Designing a nanobody against a phytochelatin synthase family protein

The target is a phytochelatin synthase family protein from Nostocales, and the sequence used may be just one domain of it.

Target sequence: MSIRVEHFDKPSMTLEAFTREVEAAVCDENDVHILNFNTRIAHENPSLEGGHFSLLADYEPETQEITIADTNPKRYTRFWKCPIGRIYAACVDKDSSSNRSRGMIVLRRKEKVNLAGNGVVHPAEIALNALHSE

The binder is a nanobody (VHH) of 116 residues.

Starting sequence: QVQLVESGGGLVQPGGRLRLSCAASGFTLGIRKTQWYRQSPGTERELVAAIFRKGGIPDYGDSVKGRFTISRDNAKTTVYLEMNSLKPEDTATYYCSAIEGPTEYWGRGTQVTVSS

Here is the predicted structure of the unmutated complex.
């Protein structure tokens, strides 16, 4: 397994670059993309808590909507859609704990992993374990 | 030539089970999502289940959660729908669809009839 951490505070990580990565990623079953984003920005709701980790599931180029999967070991996966520009902005947001932008974590696996509910590992647990292994 | 071929439909008693298959061929850019829809006469087509290429993540309609399971074979050419605890209300023509790029492709459908 290999891990790539992408903070969105670099000049090279533009909305265009993120969109190209997402377009390629949704046809690639080998990698897992975990998005780290500000929920207030992503859901346009200032009463929400700050950071969250969720899985990239799909992207529709014609509508420019990204589909995000919130997996839970005890519940069925919850899917929601968001304009890709809004998710990008939510990932650019600064994470106070690291003093860097949020972003994404890309995991390359040897074997398929079931990421749907009922016993799958929570995206936040995957991300925290990956960061500690750094 | 793009083709989706459903199979596995038939007549089954209430409480029974069936496995539907959707075999895909001719796709060049890569399918990013495969779906099962169903339709009975006089109704609108209803999403039953979907599986995303990315991570193999399944999605289900509320009426089938806990009873149906969507999966994909290791070669990624066939998508299955395992249907358990079948009810008369599950009687419908089941259609496979696949999304490649901006285009949605459809199979011809397979009939499932749940009746005593």
């Amino acid at each position: 397994m290999s891990i790539r951490v992408e903070h969105f505070d670099k000049p090279s990580m533009t909305l265009e670059a993120f969109t190209r990565e997402v377009e390629a990623a949704v046809c690639d079953e080998n990698d897992v993309h975990i998005l780290n984003f500000n929920t207030r920005i992503a859901h346009e709701n200032p009463s929400l808590e700050g950071g969250h980790f969720s899985l990239l599931a799909d992207y529709e180029p014609e509508t420019q909507e990204i589909t995000i999967a919130d997996t839970n070991p005890k519940r069925y996966t919850r899917f929601w859609k968001c304009p890709i520009g809004r998710i990008y902005a939510a990932c650019v947001d600064k994470d106070s704990s690291s003093n860097r932008s949020r972003g994404m974590i890309v995991l390359r696996r040897k074997e398929k992993v079931n990421l749907a509910g009922n016993g799958v590992v929570h995206p936040a647990e995957i991300a925290l374990n990956a960061l500690h292994s750094e | 030539q793009v083709q989706l071929v459903e199979s596995g439909g038939g007549l089954v008693q209430p409480g029974g089970r069936l496995r539907l298959s959707c075999a895909a061929s001719g796709f060049t850019l890569g399918i990013r999502k495969t779906q099962w829809y169903r339709q009975s006469p006089g109704t609108e087509r209803e999403l039953v289940a979907a599986i995303f290429r990315k991570g193999g993540i399944p999605d289900y309609g509320d009426s089938v959660k806990g009873r149906f399971t969507i999966s994909r074979d290791n070669a990624k050419t066939t998508v299955y729908l395992e249907m358990n605890s079948l009810k008369p209300e599950d009687t419908a023509t089941y259609y496979c669809s696949a999304i490649e790029g901006p285009t949605e492709y459809w199979g011809r459908g397979t009939q499932v009839t749940v009746s005593s």

Residues are numbered sequentially along each chain, without an antibody numbering scheme. The site on the target takes in a helix end (A25 to C27), the loop after it, and strands bearing L55 to E60, A69 and F79, with P61, E62 and Y76 in loops. The starting binder meets it mainly through CDR2, along with its R32 in CDR1, P102 in CDR3 and a few framework residues.

All structures here are computed, and each mutation's effect is inferred from a model's assessment of the interface, with nothing measured. Each variant is built on and compared with the working design, the best one so far.

1. Q: The binder's G55, in CDR2, only grazes the target's V113. What does G55L do? A: Predicted affinity is about unchanged, so the starting design stays. Leucine rests against the target's V32 and the pose shifts. The binder's K33 and R53 gain salt bridges to the target's D58 and E29, respectively, while its G66 loses a backbone hydrogen bond to the target's Y76. Gains and losses may cancel.

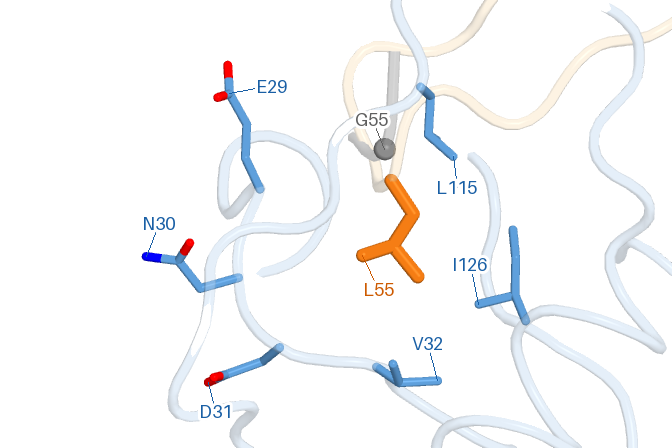
G55L near the target's D31, V32 and L115, with the old side chain gray, the new one orange and target residues blue. Throughout, dashed lines are the polar contacts of just the one model drawn; some don't hold up in repeat predictions, and the text doesn't count them.

2. Q: The binder's F52, in CDR2, lies against the target's A57, D58 and F79. How does F52Y, which adds a hydroxyl, fare? A: The model sees little difference, and phenylalanine stays. Tyrosine keeps the same three neighbors, and the binder's R53 gains a salt bridge to the target's E29. The ring probably does the work, with the hydroxyl adding nothing useful.

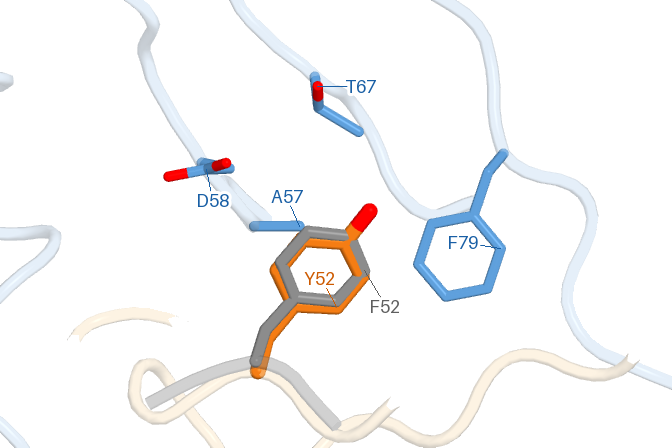
F52Y beside the target's A57, D58 and F79.

3. Q: The binder's I57, also in CDR2, packs against the target's A57, A69 and F79. What follows from I57L? A: It is predicted to improve binding and enters the working design. Leucine keeps the target's A57 and F79 and trades A69 for L115. The two side chains are equal in size, so moving the branch away from the backbone probably gives a better fit to this hydrophobic patch.

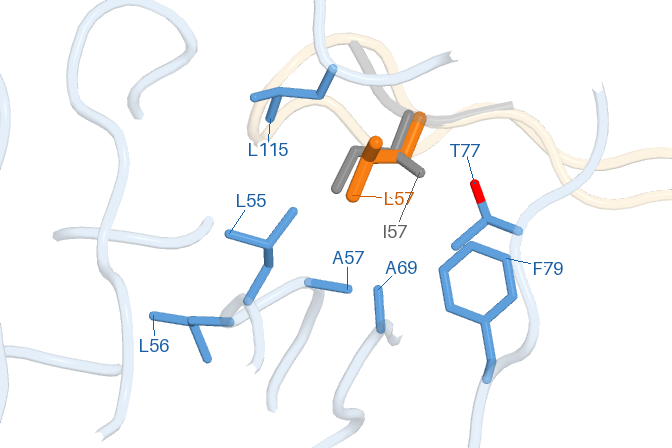
I57L among the target's A57, A69, F79 and L115.

4. Q: The binder's D59, in CDR2, leans on the target's F79. What happens with D59G? A: Predicted affinity decreases, so aspartate is kept. Glycine hardly reaches the target's ring. Even a charged side chain can supply packing surface, and the likely cost is losing that surface, perhaps along with some backbone stiffness.

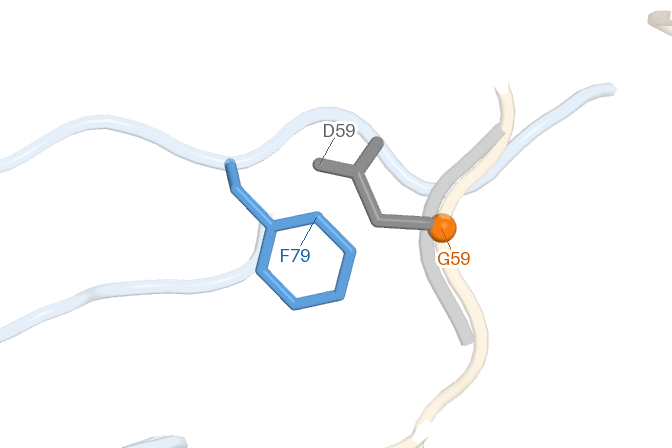
D59G beside the target's F79, with the old binder laid onto the new pose.

5. Q: The binder's K54, in CDR2, touches the target's A25, V26, H33, L56 and A57, and hydrogen-bonds to H33 and the backbone of D31. What does the model make of K54L? A: The variant is far less likely to bind, by the model, and is dropped. It has no reliable placement on the target, so there are no new contacts to read. Leucine cannot make lysine's hydrogen bonds, and its branched shape may fit poorly where a slender, flexible chain can thread through.

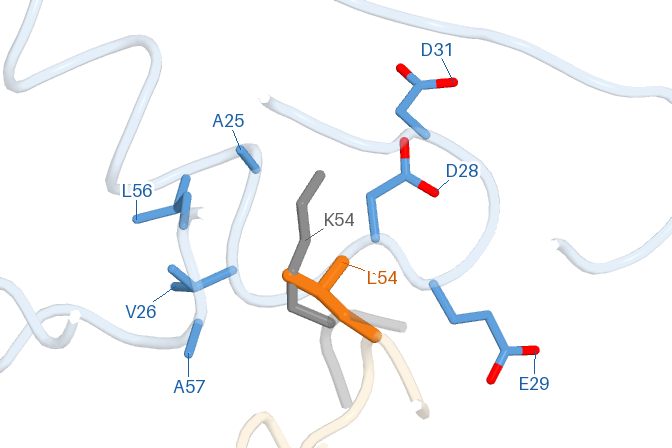
K54L near the target's A25, V26, L56 and A57, with the variant laid onto the earlier design's pose.

6. Q: The binder's K54 still has those same contacts and hydrogen bonds. What about K54A? A: Predicted affinity increases, and K54A joins I57L in the working design. Alanine touches only the target's A57, so lysine's hydrogen bonds are dispensable, and their loss alone cannot explain the leucine result. A methyl group may sit comfortably here while sparing the cost of burying a charge. A longer set of contacts need not mean a better design.

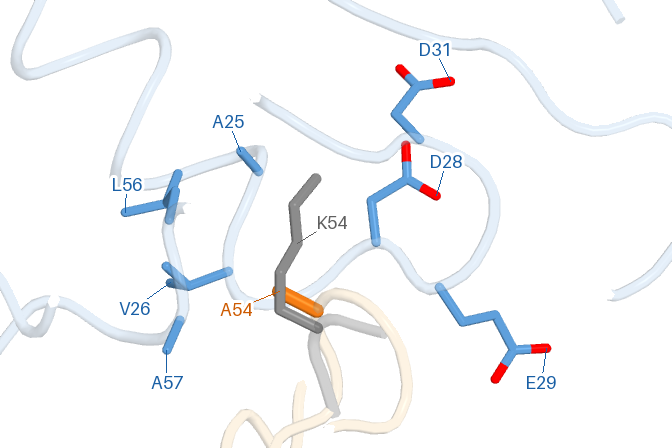
K54A near the target's A25, V26, L56 and A57.

7. Q: The binder's P102, in CDR3, rests on the target's E62. What is the effect of P102Y? A: It is predicted to impair binding severely, and proline stays. The nanobody takes a different pose, with tyrosine against the target's A69, F79 and H122. The large ring may not suit the original position, and it ends up competing for F79, which CDR2 uses in the working design.

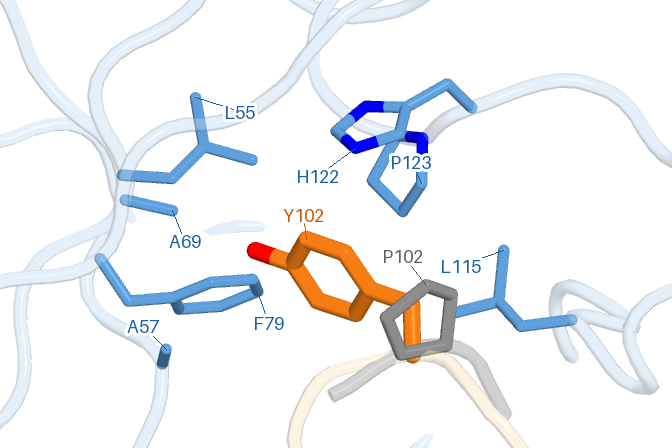
P102Y with the target's A69, F79 and H122, the old binder laid onto the new pose.

8. Q: The binder's F52 still contacts the target's A57, D58 and F79. How does F52Y fare now that K54A and I57L are present? A: This time the variant is less likely to bind, by the model, and is set aside. Tyrosine has the same neighbors, though the pose shifts. The contacts do not explain the drop, but the altered CDR2 may leave less room for a hydroxyl. A mutation's effect can depend on the sequence around it.

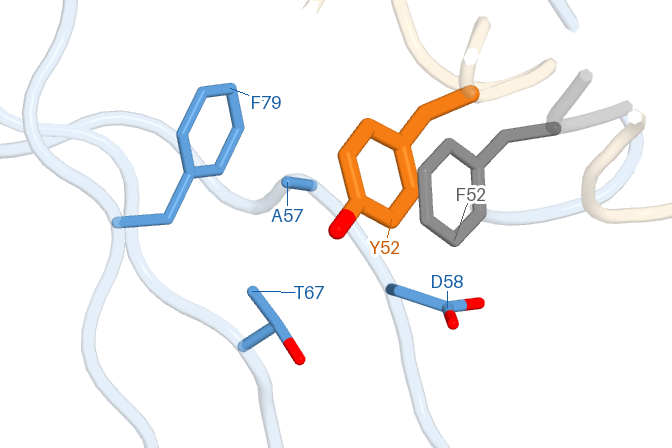
F52Y with the target's A57, D58, T67 and F79.

9. Q: The binder's G55 now just brushes the target's V32. What comes of G55F? A: The mutation is predicted to impair binding, so glycine remains. Phenylalanine packs against the target's V32 and R109, yet as with leucine earlier, added contact brings no benefit. The turn in CDR2 may prefer glycine's backbone freedom, with a bulky ring harder to accommodate than leucine.

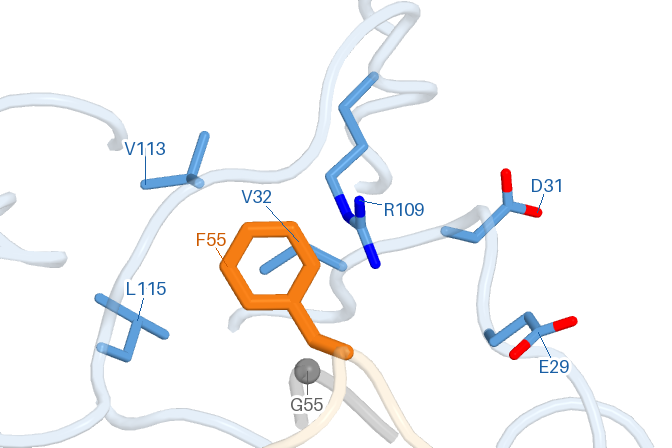
G55F near the target's V32, R109 and V113.

10. Q: The binder's A54 touches just the target's A57. What does A54I do? A: Predicted affinity decreases sharply, and alanine is retained. Isoleucine contacts the target's A25, V26 and L56 in place of A57. These are chemically suitable partners, so shape is the likelier problem. Together with leucine, this suggests that the spot has little room for a branched side chain.

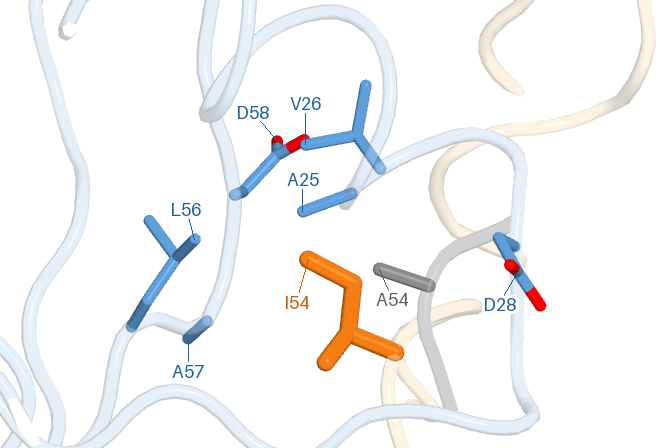
A54I among the target's A25, V26, L56 and A57.

11. Q: The binder's I99, in CDR3, has no consistent contact with the target. What happens with I99K? A: By the model, the variant is more likely to bind, and it becomes the working design, carrying K54A, I57L and I99K. Lysine forms a salt bridge with the target's E60. The binder's R32 also gains packing against that glutamate, and its P102 against the target's P61. A long, positive side chain probably suits this acidic edge and helps seat its neighbors.

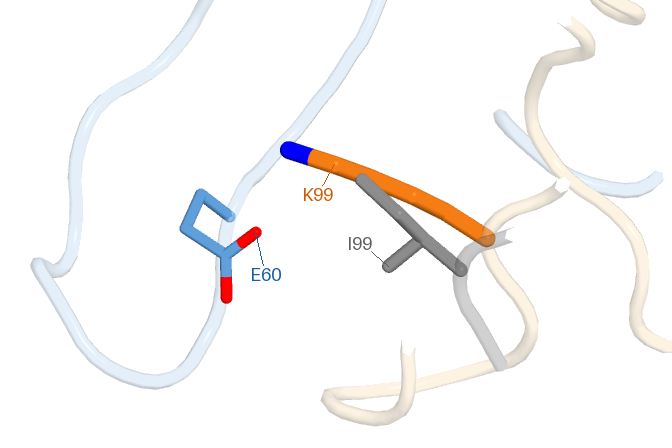
I99K beside the target's E60.

12. Q: The binder's P102 now lies against the target's P61 and E62. How does P102T compare? A: Predicted affinity holds roughly steady, and the working design keeps proline. Threonine meets the same two residues, while the binder's Y60 loses contact with the target's Y76. Set beside the tyrosine result, this suggests that compact size matters more here than proline's ring.

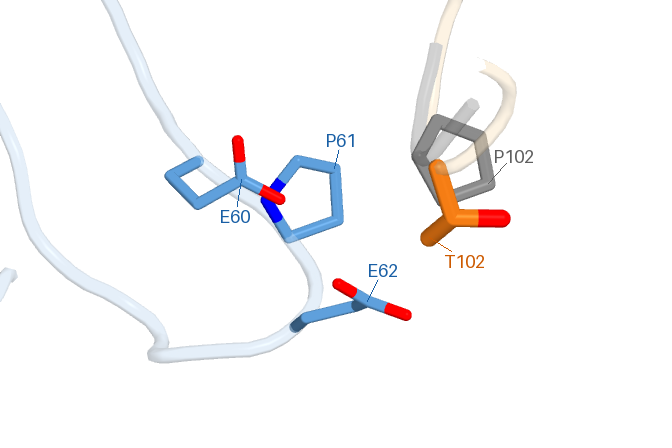
P102T beside the target's E60, P61 and E62.

13. Q: The binder's P58, in CDR2, makes only glancing contact with the target's F79. What follows from P58L? A: The model predicts that binding is greatly impaired, so proline stays. Leucine merely skims the target's F79 and L115, and the pose shifts. The binder's R53 and A54 gain contact with the target's V26, and A54 forms a backbone hydrogen bond with the target's A57. However, the binder's R32 loses its packing on the target's V26 and D58 and its salt bridge to D58. Proline probably holds CDR2 in a shape that keeps this arginine in position.

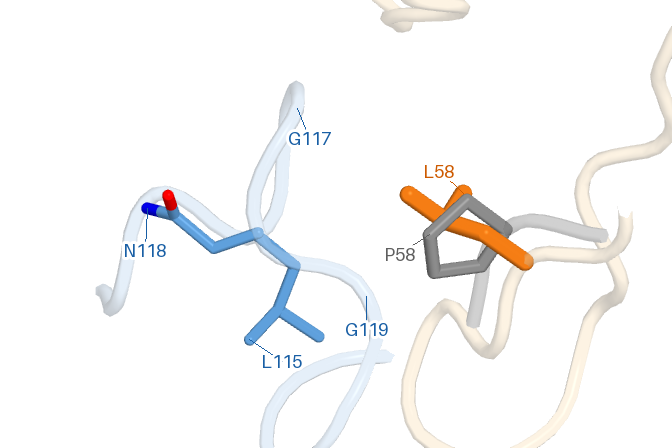
P58L near the target's L115, G117 and N118, with the old binder laid onto the new pose.

14. Q: The binder's E104, in CDR3, makes no lasting contact with the target. What does the charge reversal E104R do? A: Predicted affinity decreases steeply, and glutamate is kept. The model cannot place this variant with confidence, so contacts offer no explanation. Glutamate may support the shape of CDR3, perhaps by balancing the binder's nearby K99, but that is conjecture.

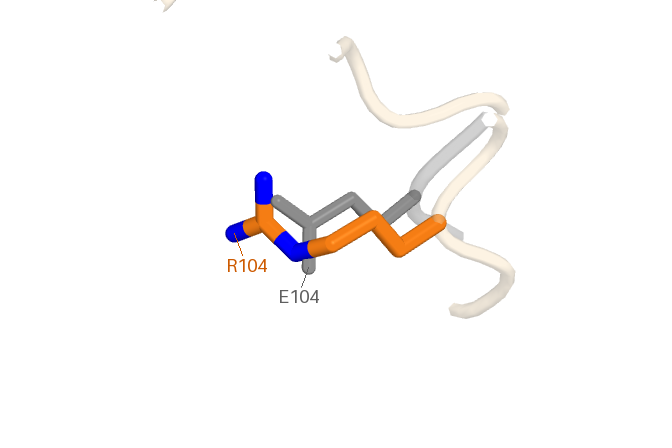
E104R with the variant laid onto the earlier design's pose and no target residue close enough to be drawn.

15. Q: The binder's A54 still sits against the target's A57. What about A54S? A: This variant is much less likely to bind, by the model, and alanine stays. Serine touches the target's V26 and hydrogen-bonds to the backbone of its L56, and the pose shifts. The binder's R32 gains the target's C27, but its Y60 and P102 lose the target's Y76 and P61, respectively. Small size is evidently not enough: the hydroxyl may draw the loop into an arrangement that loosens contacts elsewhere.

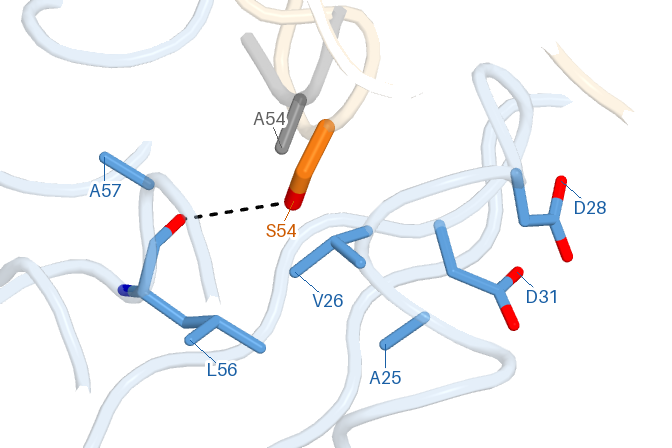
A54S among the target's V26, L56 and A57.

The best design overall carries K54A, I57L and I99K. It is predicted to bind far better than the starting design, and its interface is modelled with confidence.

Final sequence: QVQLVESGGGLVQPGGRLRLSCAASGFTLGIRKTQWYRQSPGTERELVAAIFRAGGLPDYGDSVKGRFTISRDNAKTTVYLEMNSLKPEDTATYYCSAKEGPTEYWGRGTQVTVSS

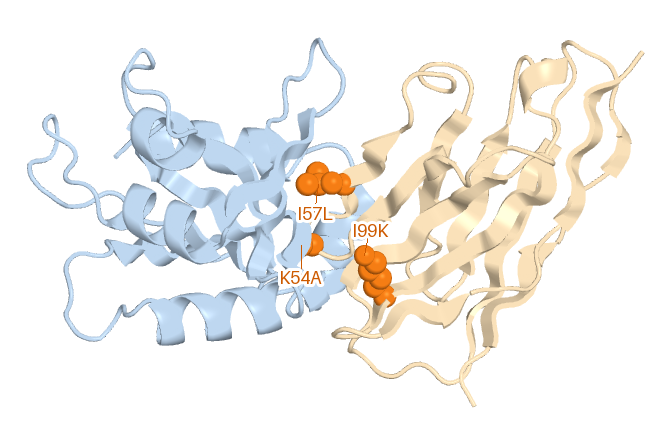
The final complex, with the target pale blue, the binder pale orange and the side chains that differ from the start as orange spheres.

What does this target want from a binder? The predictions favor a hydrophobic center flanked by positive side chains that reach the target's acids. At the center, the binder's F52 and L57 pack around the target's F79, its D59 adds surface against that ring, and its A54 sets a methyl group against the target's A57. Around them, the binder's R32 pairs with the target's D58 and E60, K33 with D58, K99 with E60, and R53 and R72 with E29. Of these charged positions, only 99 is tested by mutation. At the edges, the binder's Y60, K65 and G66 meet the target's Y76, and a compact proline or threonine at binder position 102 suits the target's P61 and E62.

On the binder, the predictions argue against leucine, isoleucine or serine at 54, large rings at 55 or 102, glycine at 59, and tyrosine at 52 once CDR2 carries A54 and L57. They also favor keeping P58 and E104, which have little or no contact with the target yet are costly to replace with leucine and arginine, respectively.